Mutational analysis of a nanobody against a DDE domain-containing protein

The target was the DDE domain-containing protein of Candidatus Calditenuaceae archaeon HR02.

Target sequence: MFMGFLDGLRTPVPVVLYALFLIDDTEVRLGGSSAWFFIAYEPLERKILGMWLSWTRNQLVVERFLRELVRRFGRHPVYADGGSHYLAACKSLGLEHRV

Starting nanobody sequence: EVQLVESGGGLVQAGDSLRLSCTASGRTSGILLMAWFRQAPGKEREFVSVIVLIKFIIDYADSVRGRFSISADSAKNTVYLQMNSLKPEDTAVYYCAVQLIQLGGFITLGEAFDHWGQGTQVTVSS

A model of the two together, with the target as the first chain:
């Protein structure tokens, strides 16, 4: 879609070019129960791109997180651990998975 | 309902230090992260620093990196901003902000701060 501050102009290309998504997850304790904290970085810019907190750690959760990342930052290779949930989610979304 | 109270602002000279604090109170499902923003007259509010409490991840705006330091006392729901080597350009109203724990949603530093404090003025004279 082409929109801008002048009539008929497209939105300018972002100044920052993202190269990859570095994703990490960790177990955290919430109210006596375990939850999973996901965080995505763009390491060249040293920027936090987003976070997600979930009771579960599975393909569906990773797909939701990745879909939001792609919607906001475009499609890029995903660096994460070799877990089957990352492999499956990346395959489902057509993203390159790197370990 | 969450209330944030900032304190520690004031008038200082260039090169001086100040320490700001912000305490969150009220009913809360838990705090995911606490952040500092600032707004100088005639300028947009800008990010200063954040601490993600679940994993103790810390970040800073480039303009303050190396001079400012964020820390937290999670038991007191309090965040601190130690501001060293202050410059006239640091003059602004400093705001505390929090993002509460929420499940199943995308969380970003740019979009989703649930609660804001009233601000504390920091003035740095030459």
């Amino acid at each position: 879609m082409f929109m801008g501050f002048l009539d008929g102009l497209r939105t300018p290309v972002p100044v920052v070019l993202y190269a990859l998504f570095l994703i990490d997850d960790t177990e955290v304790r919430l109210g006596g129960s375990s939850a999973w904290f996901f965080i995505a970085y763009e390491p060249l810019e040293r920027k936090i791109l987003g976070m997600w907190l979930s009771w579960t750690r599975n393909q569906l959760v990773v797909e939701r997180f990745l879909r939001e990342l792609v919607r906001r930052f475009g499609r890029h290779p995903v660096y994460a651990d070799g877990g089957s949930h990352y492999l499956a989610a990346c395959k489902s979304l057509g993203l390159e998975h790197r370990v | 309902e969450v209330q944030l109270v900032e304190s520690g602002g004031g008038l200082v000279q260039a090169g001086d230090s100040l320490r700001l604090s912000c305490t969150a109170s009220g009913r809360t499902s838990g705090i995911l992260l606490m952040a500092w923003f600032r707004q100088a007259p005639g300028k947009e509010r800008e990010f200063v620093s954040v601490i993600v409490l679940i994993k103790f991840i810390i970040d800073y705006a480039d303009s303050v990196r190396g001079r400012f330091s964020i820390s937290a006392d999670s038991a007191k729901n309090t965040v601190y901003l130690q501001m060293n080597s202050l410059k006239p350009e640091d003059t602004a109203v400093y705001y505390c902000a929090v993002q509460l724990i929420q499940l199943g949603g995308f969380i970003t530093l740019g979009e989703a701060f649930d609660h804001w404090g009233q601000g504390t003025q920091v003035t740095v004279s030459s």

All structures and binding outcomes were predicted by computation, not measured.

The first design carried L103->I and G105->V in the binder's CDR3 and was predicted to bind more tightly than the starting nanobody. I103 kept the leucine's packing against target L53 and W55 but not S54, while V105, like the glycine, only grazed target M51 and W52. These contacts did not explain the gain. The double mutant became the working design.

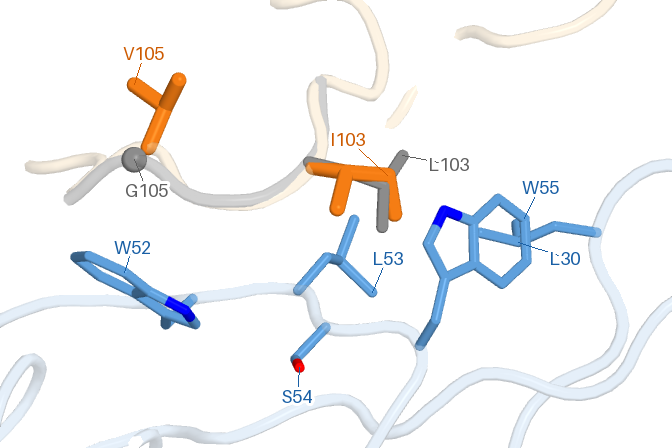
L103->I and G105->V near target L30 and W52 to W55, with old side chains gray, new ones orange and target residues blue. Dashes in these pictures mark polar contacts in a single prediction; a bond that most other predictions lack is treated as absent in the text.

With I107->L and L109->N in CDR3, predicted binding was much weaker. L107 preserved both the backbone hydrogen bond and the packing with target M51. Binder L109 had rested against target I48, whereas the polar asparagine found no stable partner. Losing this hydrophobic contact was the likelier cause, although the pair did not separate the two effects. Neither mutation was kept.

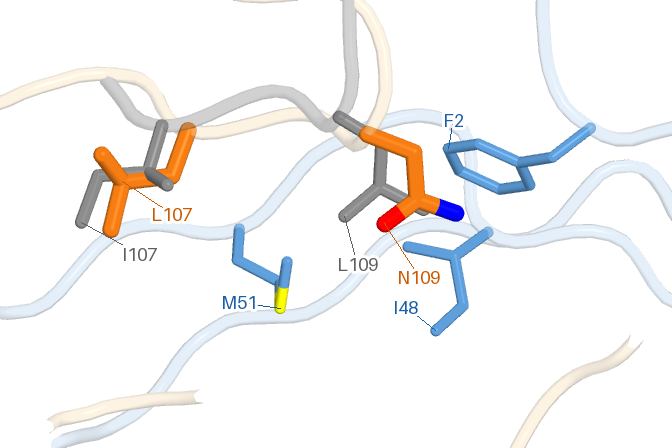
I107->L and L109->N with target F2, I48 and M51.

L109->P alone reduced predicted binding and was discarded. Proline still contacted target I48 and also reached M51, so lost packing was not an evident cause. Its ring restricts the backbone, which may have suited this part of CDR3 poorly.

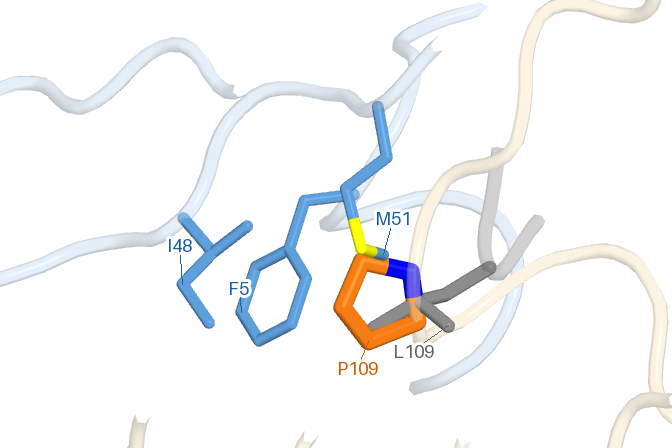
L109->P with target F5, I48 and M51.

V105->Y left predicted binding essentially unchanged. The tyrosine brushed target L53 as well as M51 and W52, and binder L32 gained packing against target L53. The larger ring apparently found no pocket to fill, and valine was retained.

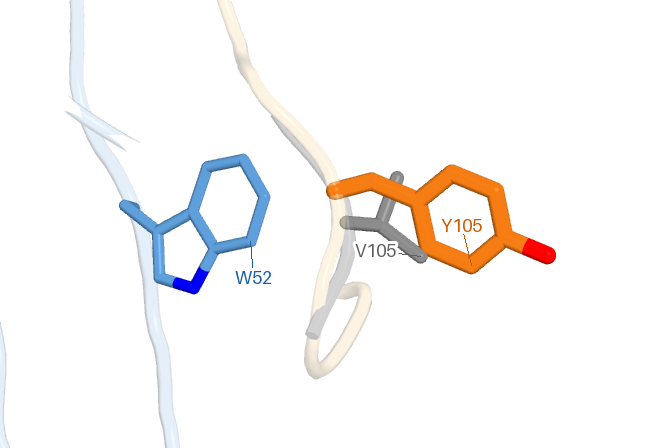
V105->Y beside target W52.

Combining D59->N in CDR2 with Q102->R in CDR3 improved predicted binding. N59 stayed against target I48 and added a hydrogen bond to the backbone of target R46, while R102, like the glutamine, had only marginal contact with target L53. The new bond or the more positive charge could have helped, but neither mutation could be credited alone. Both entered the working design.

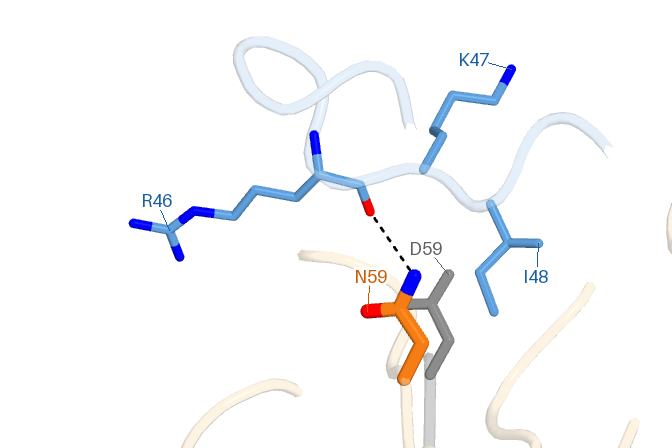
D59->N with target R46, K47 and I48.

A design with I103->F and V105->G was predicted to bind about as tightly as the working design and was not adopted. Phenylalanine extended the packing from target L53 and W55 to L30, A35 and S54, and glycine remained at the fringe of target M51 and W52. The broader contact brought no net benefit.

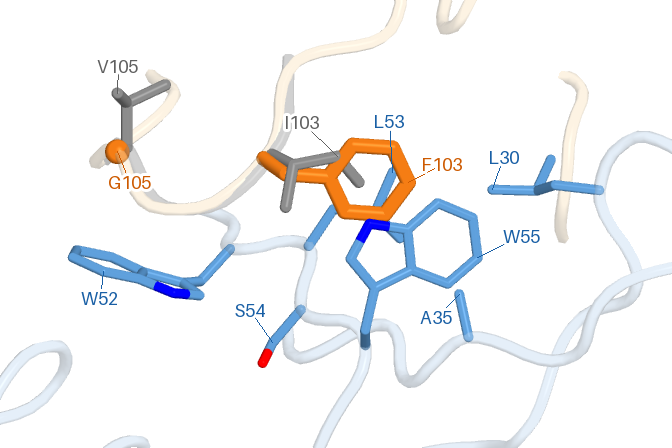
I103->F and V105->G with target L30, A35 and W52 to W55.

For K55->R in CDR2 together with V105->G, predicted binding was unchanged. Arginine lay against target T26 and F37 just as lysine had, consistent with both having a long aliphatic stem and a positive tip. Binder position 105 again made only glancing contact. The working design stayed as it was.

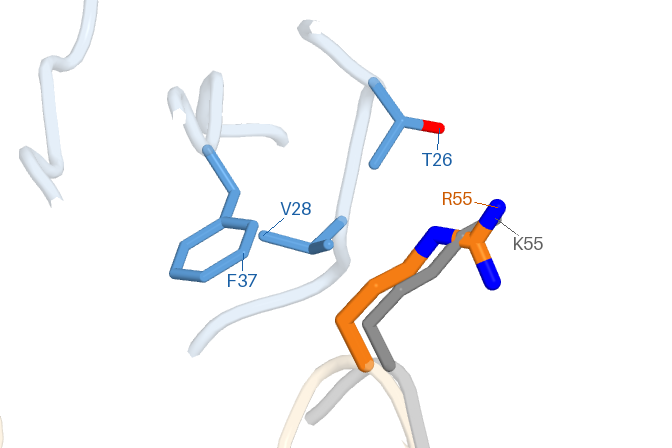
K55->R with target T26, V28 and F37.

The R102->F design was predicted to bind more weakly and was set aside. Both side chains only skimmed target L53, and binder L32 gained packing on target F37, so the contacts did not account for the loss. A charged, readily solvated residue may have suited this peripheral position better than an aromatic ring.

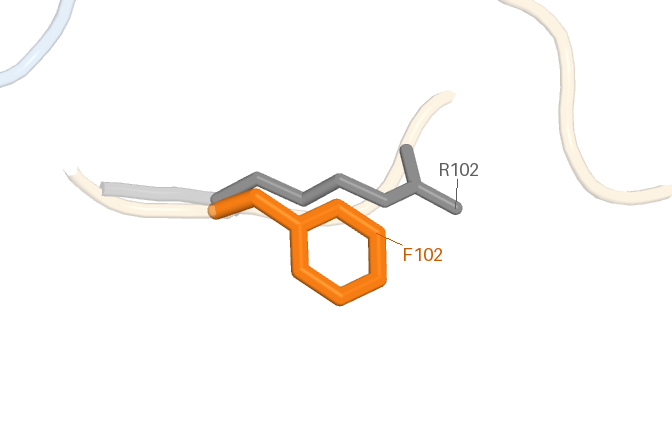
R102->F, with no target residue near enough to be drawn.

After T108->G in CDR3, predicted binding was stronger. Threonine had lightly touched target L49 and R72, whereas glycine lightly touched target G50. Elsewhere, binder framework residue R65 gained a hydrogen bond to the backbone of target R46. Removing a branched side chain may have let the loop and its surroundings settle more favorably. G108 was carried into the working design.

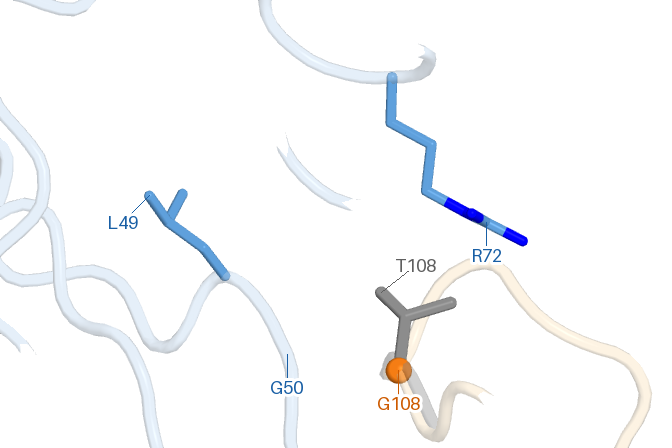
T108->G with target L49, G50 and R72.

The reversion I103->L made no appreciable difference to predicted binding. Leucine contacted target L30 and S54 in addition to L53 and W55, and binder I107 gained packing on target L53. The two isomers appeared interchangeable in this background, and I103 stayed.

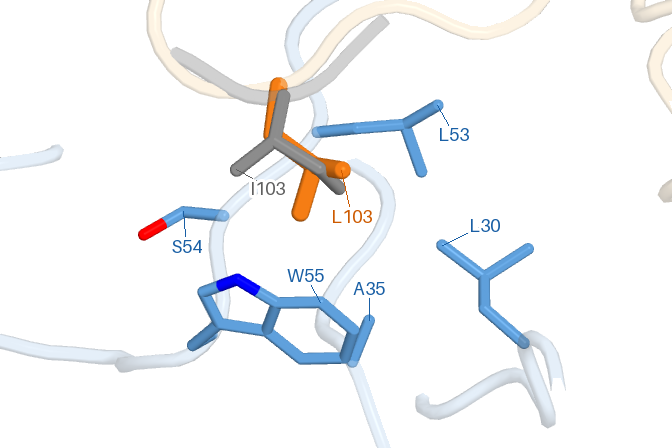
I103->L with target L30, A35, L53, S54 and W55.

Pairing I101->T with G104->I in CDR3 greatly reduced predicted binding. In the working design, I101 packed against target L30 and G104 formed a backbone hydrogen bond with target L53. The mutant could not be placed reliably, so its contacts were unknown. Threonine may have weakened the hydrophobic contact, or isoleucine may have obstructed the close approach of the backbones. Both mutations were dropped.

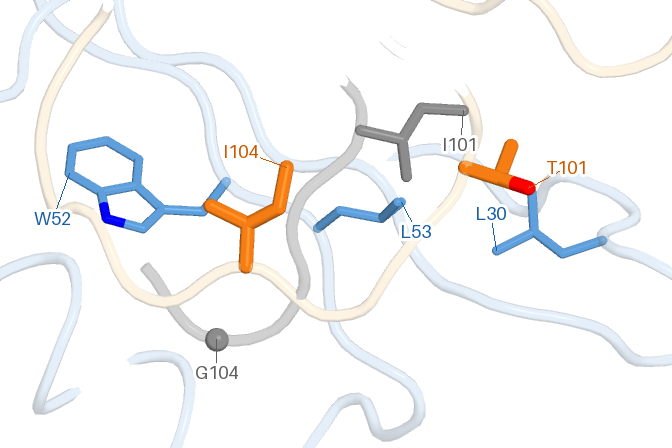
I101->T and G104->I with target L30, W52 and L53.

I103->L with V105->I gave unchanged predicted binding and was not kept. Leucine again added target L30 and S54 to its contacts, while I105 was as loosely associated with target M51 and W52 as valine had been. Conservative aliphatic exchanges seemed well tolerated at both positions.

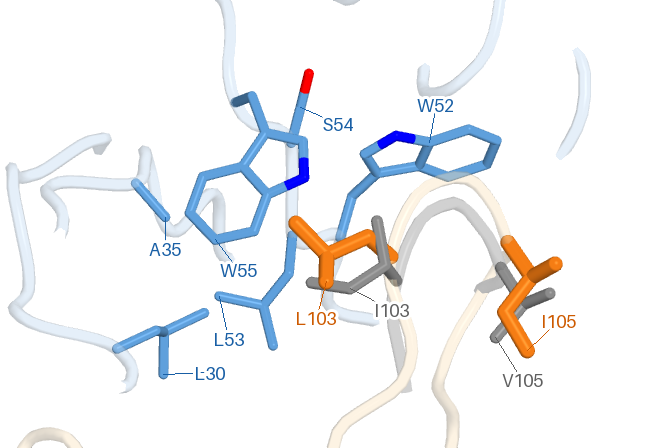
I103->L and V105->I with target L30, A35 and W52 to W55.

With F106->P in CDR3, the nanobody was predicted to bind far more weakly. Phenylalanine had nestled between target strand residues G50 and W52 and helix residues F65, E68, L69 and R72. Proline reached only W52 and E68. Binder K55 also lost target F37, and new packing of binder I107 against target W52 and L53 did not compensate. Proline probably left the pocket underfilled and may have distorted the loop, so F106 was retained.

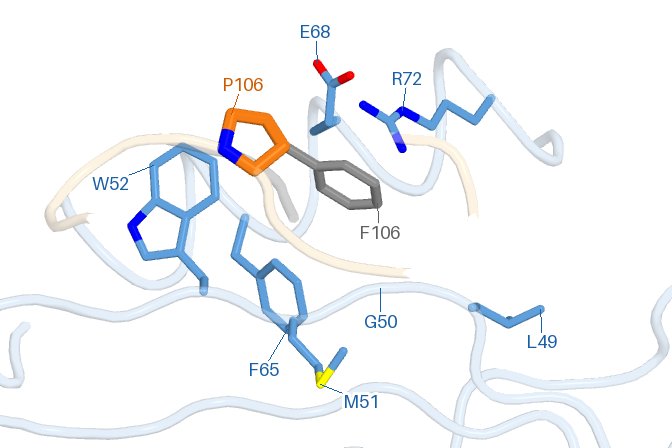
F106->P with target L49 to W52, F65, E68 and R72.

I57->L in CDR2 combined with F106->H made predicted binding much weaker and was rejected. L57 maintained the contact with target I39, but H106 kept only target W52 from the phenylalanine's pocket. The binder shifted on the target, and its I103 picked up target S54. Although the mutations were not separated, the contacts suggested that a smaller, more polar ring was a poor match for this largely hydrophobic site.

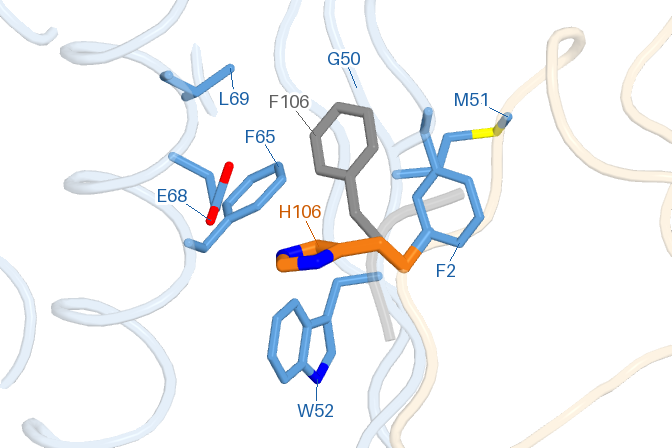
F106->H with target F2, G50 to W52, F65, E68 and L69.

Predicted binding was unchanged by I107->L alone, which was not adopted. The backbone hydrogen bond and packing with target M51 persisted. Binder L32 and I101 gained contacts with target M51 and L53, respectively, while binder R65 lost its hydrogen bond to target R46. This tolerance pointed to L109->N as the main liability in the earlier pair, though the background had since changed.

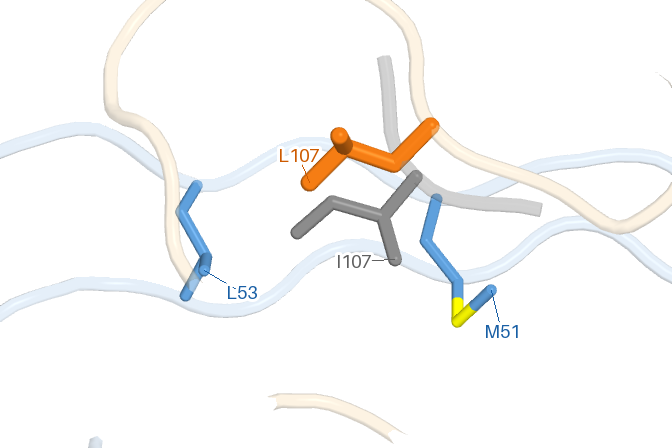
I107->L with target M51 and L53.

The design carrying N59->D and R102->E was predicted to bind more weakly and was discarded. D59 still lay against target I48, but its hydrogen bond moved from the backbone of target R46 to that of I48. E102 remained marginal to target L53. Binder E111 lost its salt bridge with target R72, and binder R65 its packing on target R46, while binder I101 and L109 gained packing on target L53 and I48, respectively. The added negative charge may have disturbed the polar contacts, with each mutation's share unresolved.

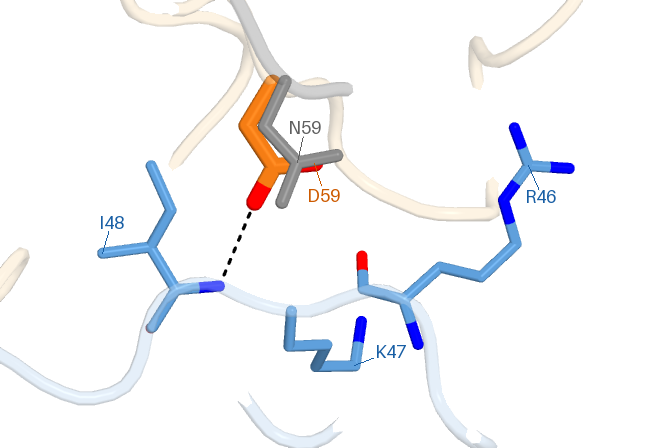
N59->D with target R46, K47 and I48.

When I103->V was combined with V105->A, predicted binding stayed about the same, and neither was kept. Valine held target L53 and W55 and added S54, and alanine grazed target M51 and W52 as its predecessor had. Smaller nonpolar side chains evidently sufficed.

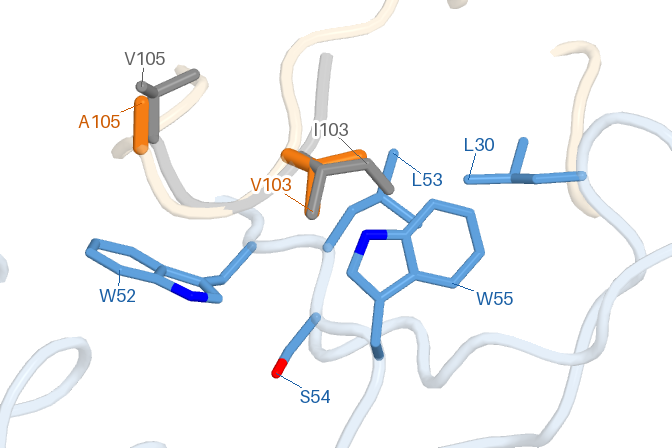
I103->V and V105->A with target L30 and W52 to W55.

V105->G by itself left predicted binding unchanged, and the working design kept valine. The slight contact with target M51 and W52 survived without a side chain. Since reverting either binder position 103 or 105 alone was neutral in this background, the first design's gain could not be assigned to either.

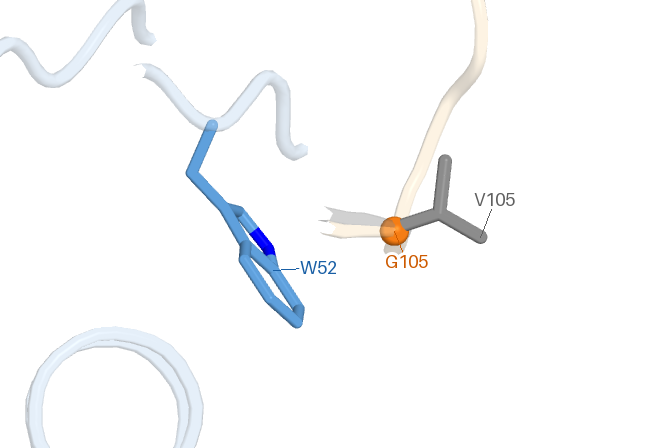
V105->G beside target W52.

The best design overall was the one established by T108->G, which also carried D59->N, Q102->R, L103->I and G105->V. It was predicted to bind far more tightly than the starting nanobody, and its interface was modelled with confidence.

Final nanobody sequence: EVQLVESGGGLVQAGDSLRLSCTASGRTSGILLMAWFRQAPGKEREFVSVIVLIKFIINYADSVRGRFSISADSAKNTVYLQMNSLKPEDTAVYYCAVQLIRIGVFIGLGEAFDHWGQGTQVTVSS

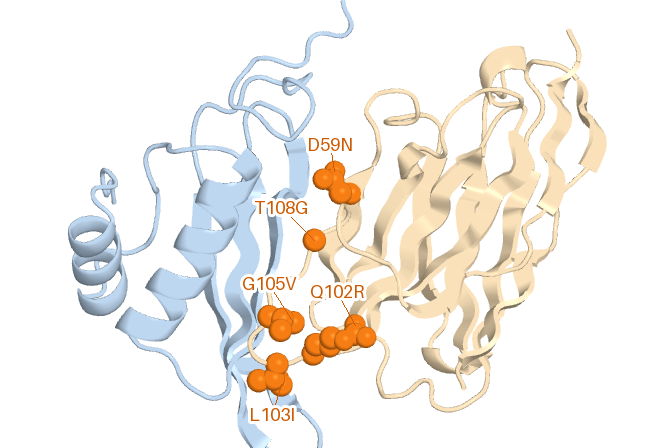
The final complex, with the target pale blue, the binder pale orange and side chains that differ from the start as orange spheres.

Taken together, the predictions favored a CDR3 that paired its backbone with a target strand, through binder G104 to target L53 and binder I107 to target M51, and placed F106 in the pocket between that strand and the helix. Nonpolar binder side chains surrounded this core: I101 on target L30, L33 and V52 on target M51, I54 on target F37 and L53, and I57 on target I39. The preferred polar contacts ran from binder N59 and R65 to the backbone of target R46, and from binder E111 to target R72. Glycine was favored over threonine at binder position 108, and arginine over phenylalanine at 102. Position 103 accepted every hydrophobic residue tried, 107 took isoleucine or leucine, 55 took lysine or arginine, and 105 tolerated sizes from glycine to tyrosine.

The predictions disfavored proline at binder position 106 or 109. With less certainty, because the mutations came in pairs, they also disfavored histidine at 106, asparagine at 109, acidic residues at 59 and 102 together, and threonine at 101 combined with isoleucine at 104. Preserving the aromatic anchor and the backbone pairing appeared to matter more for predicted binding than adding contacts around them.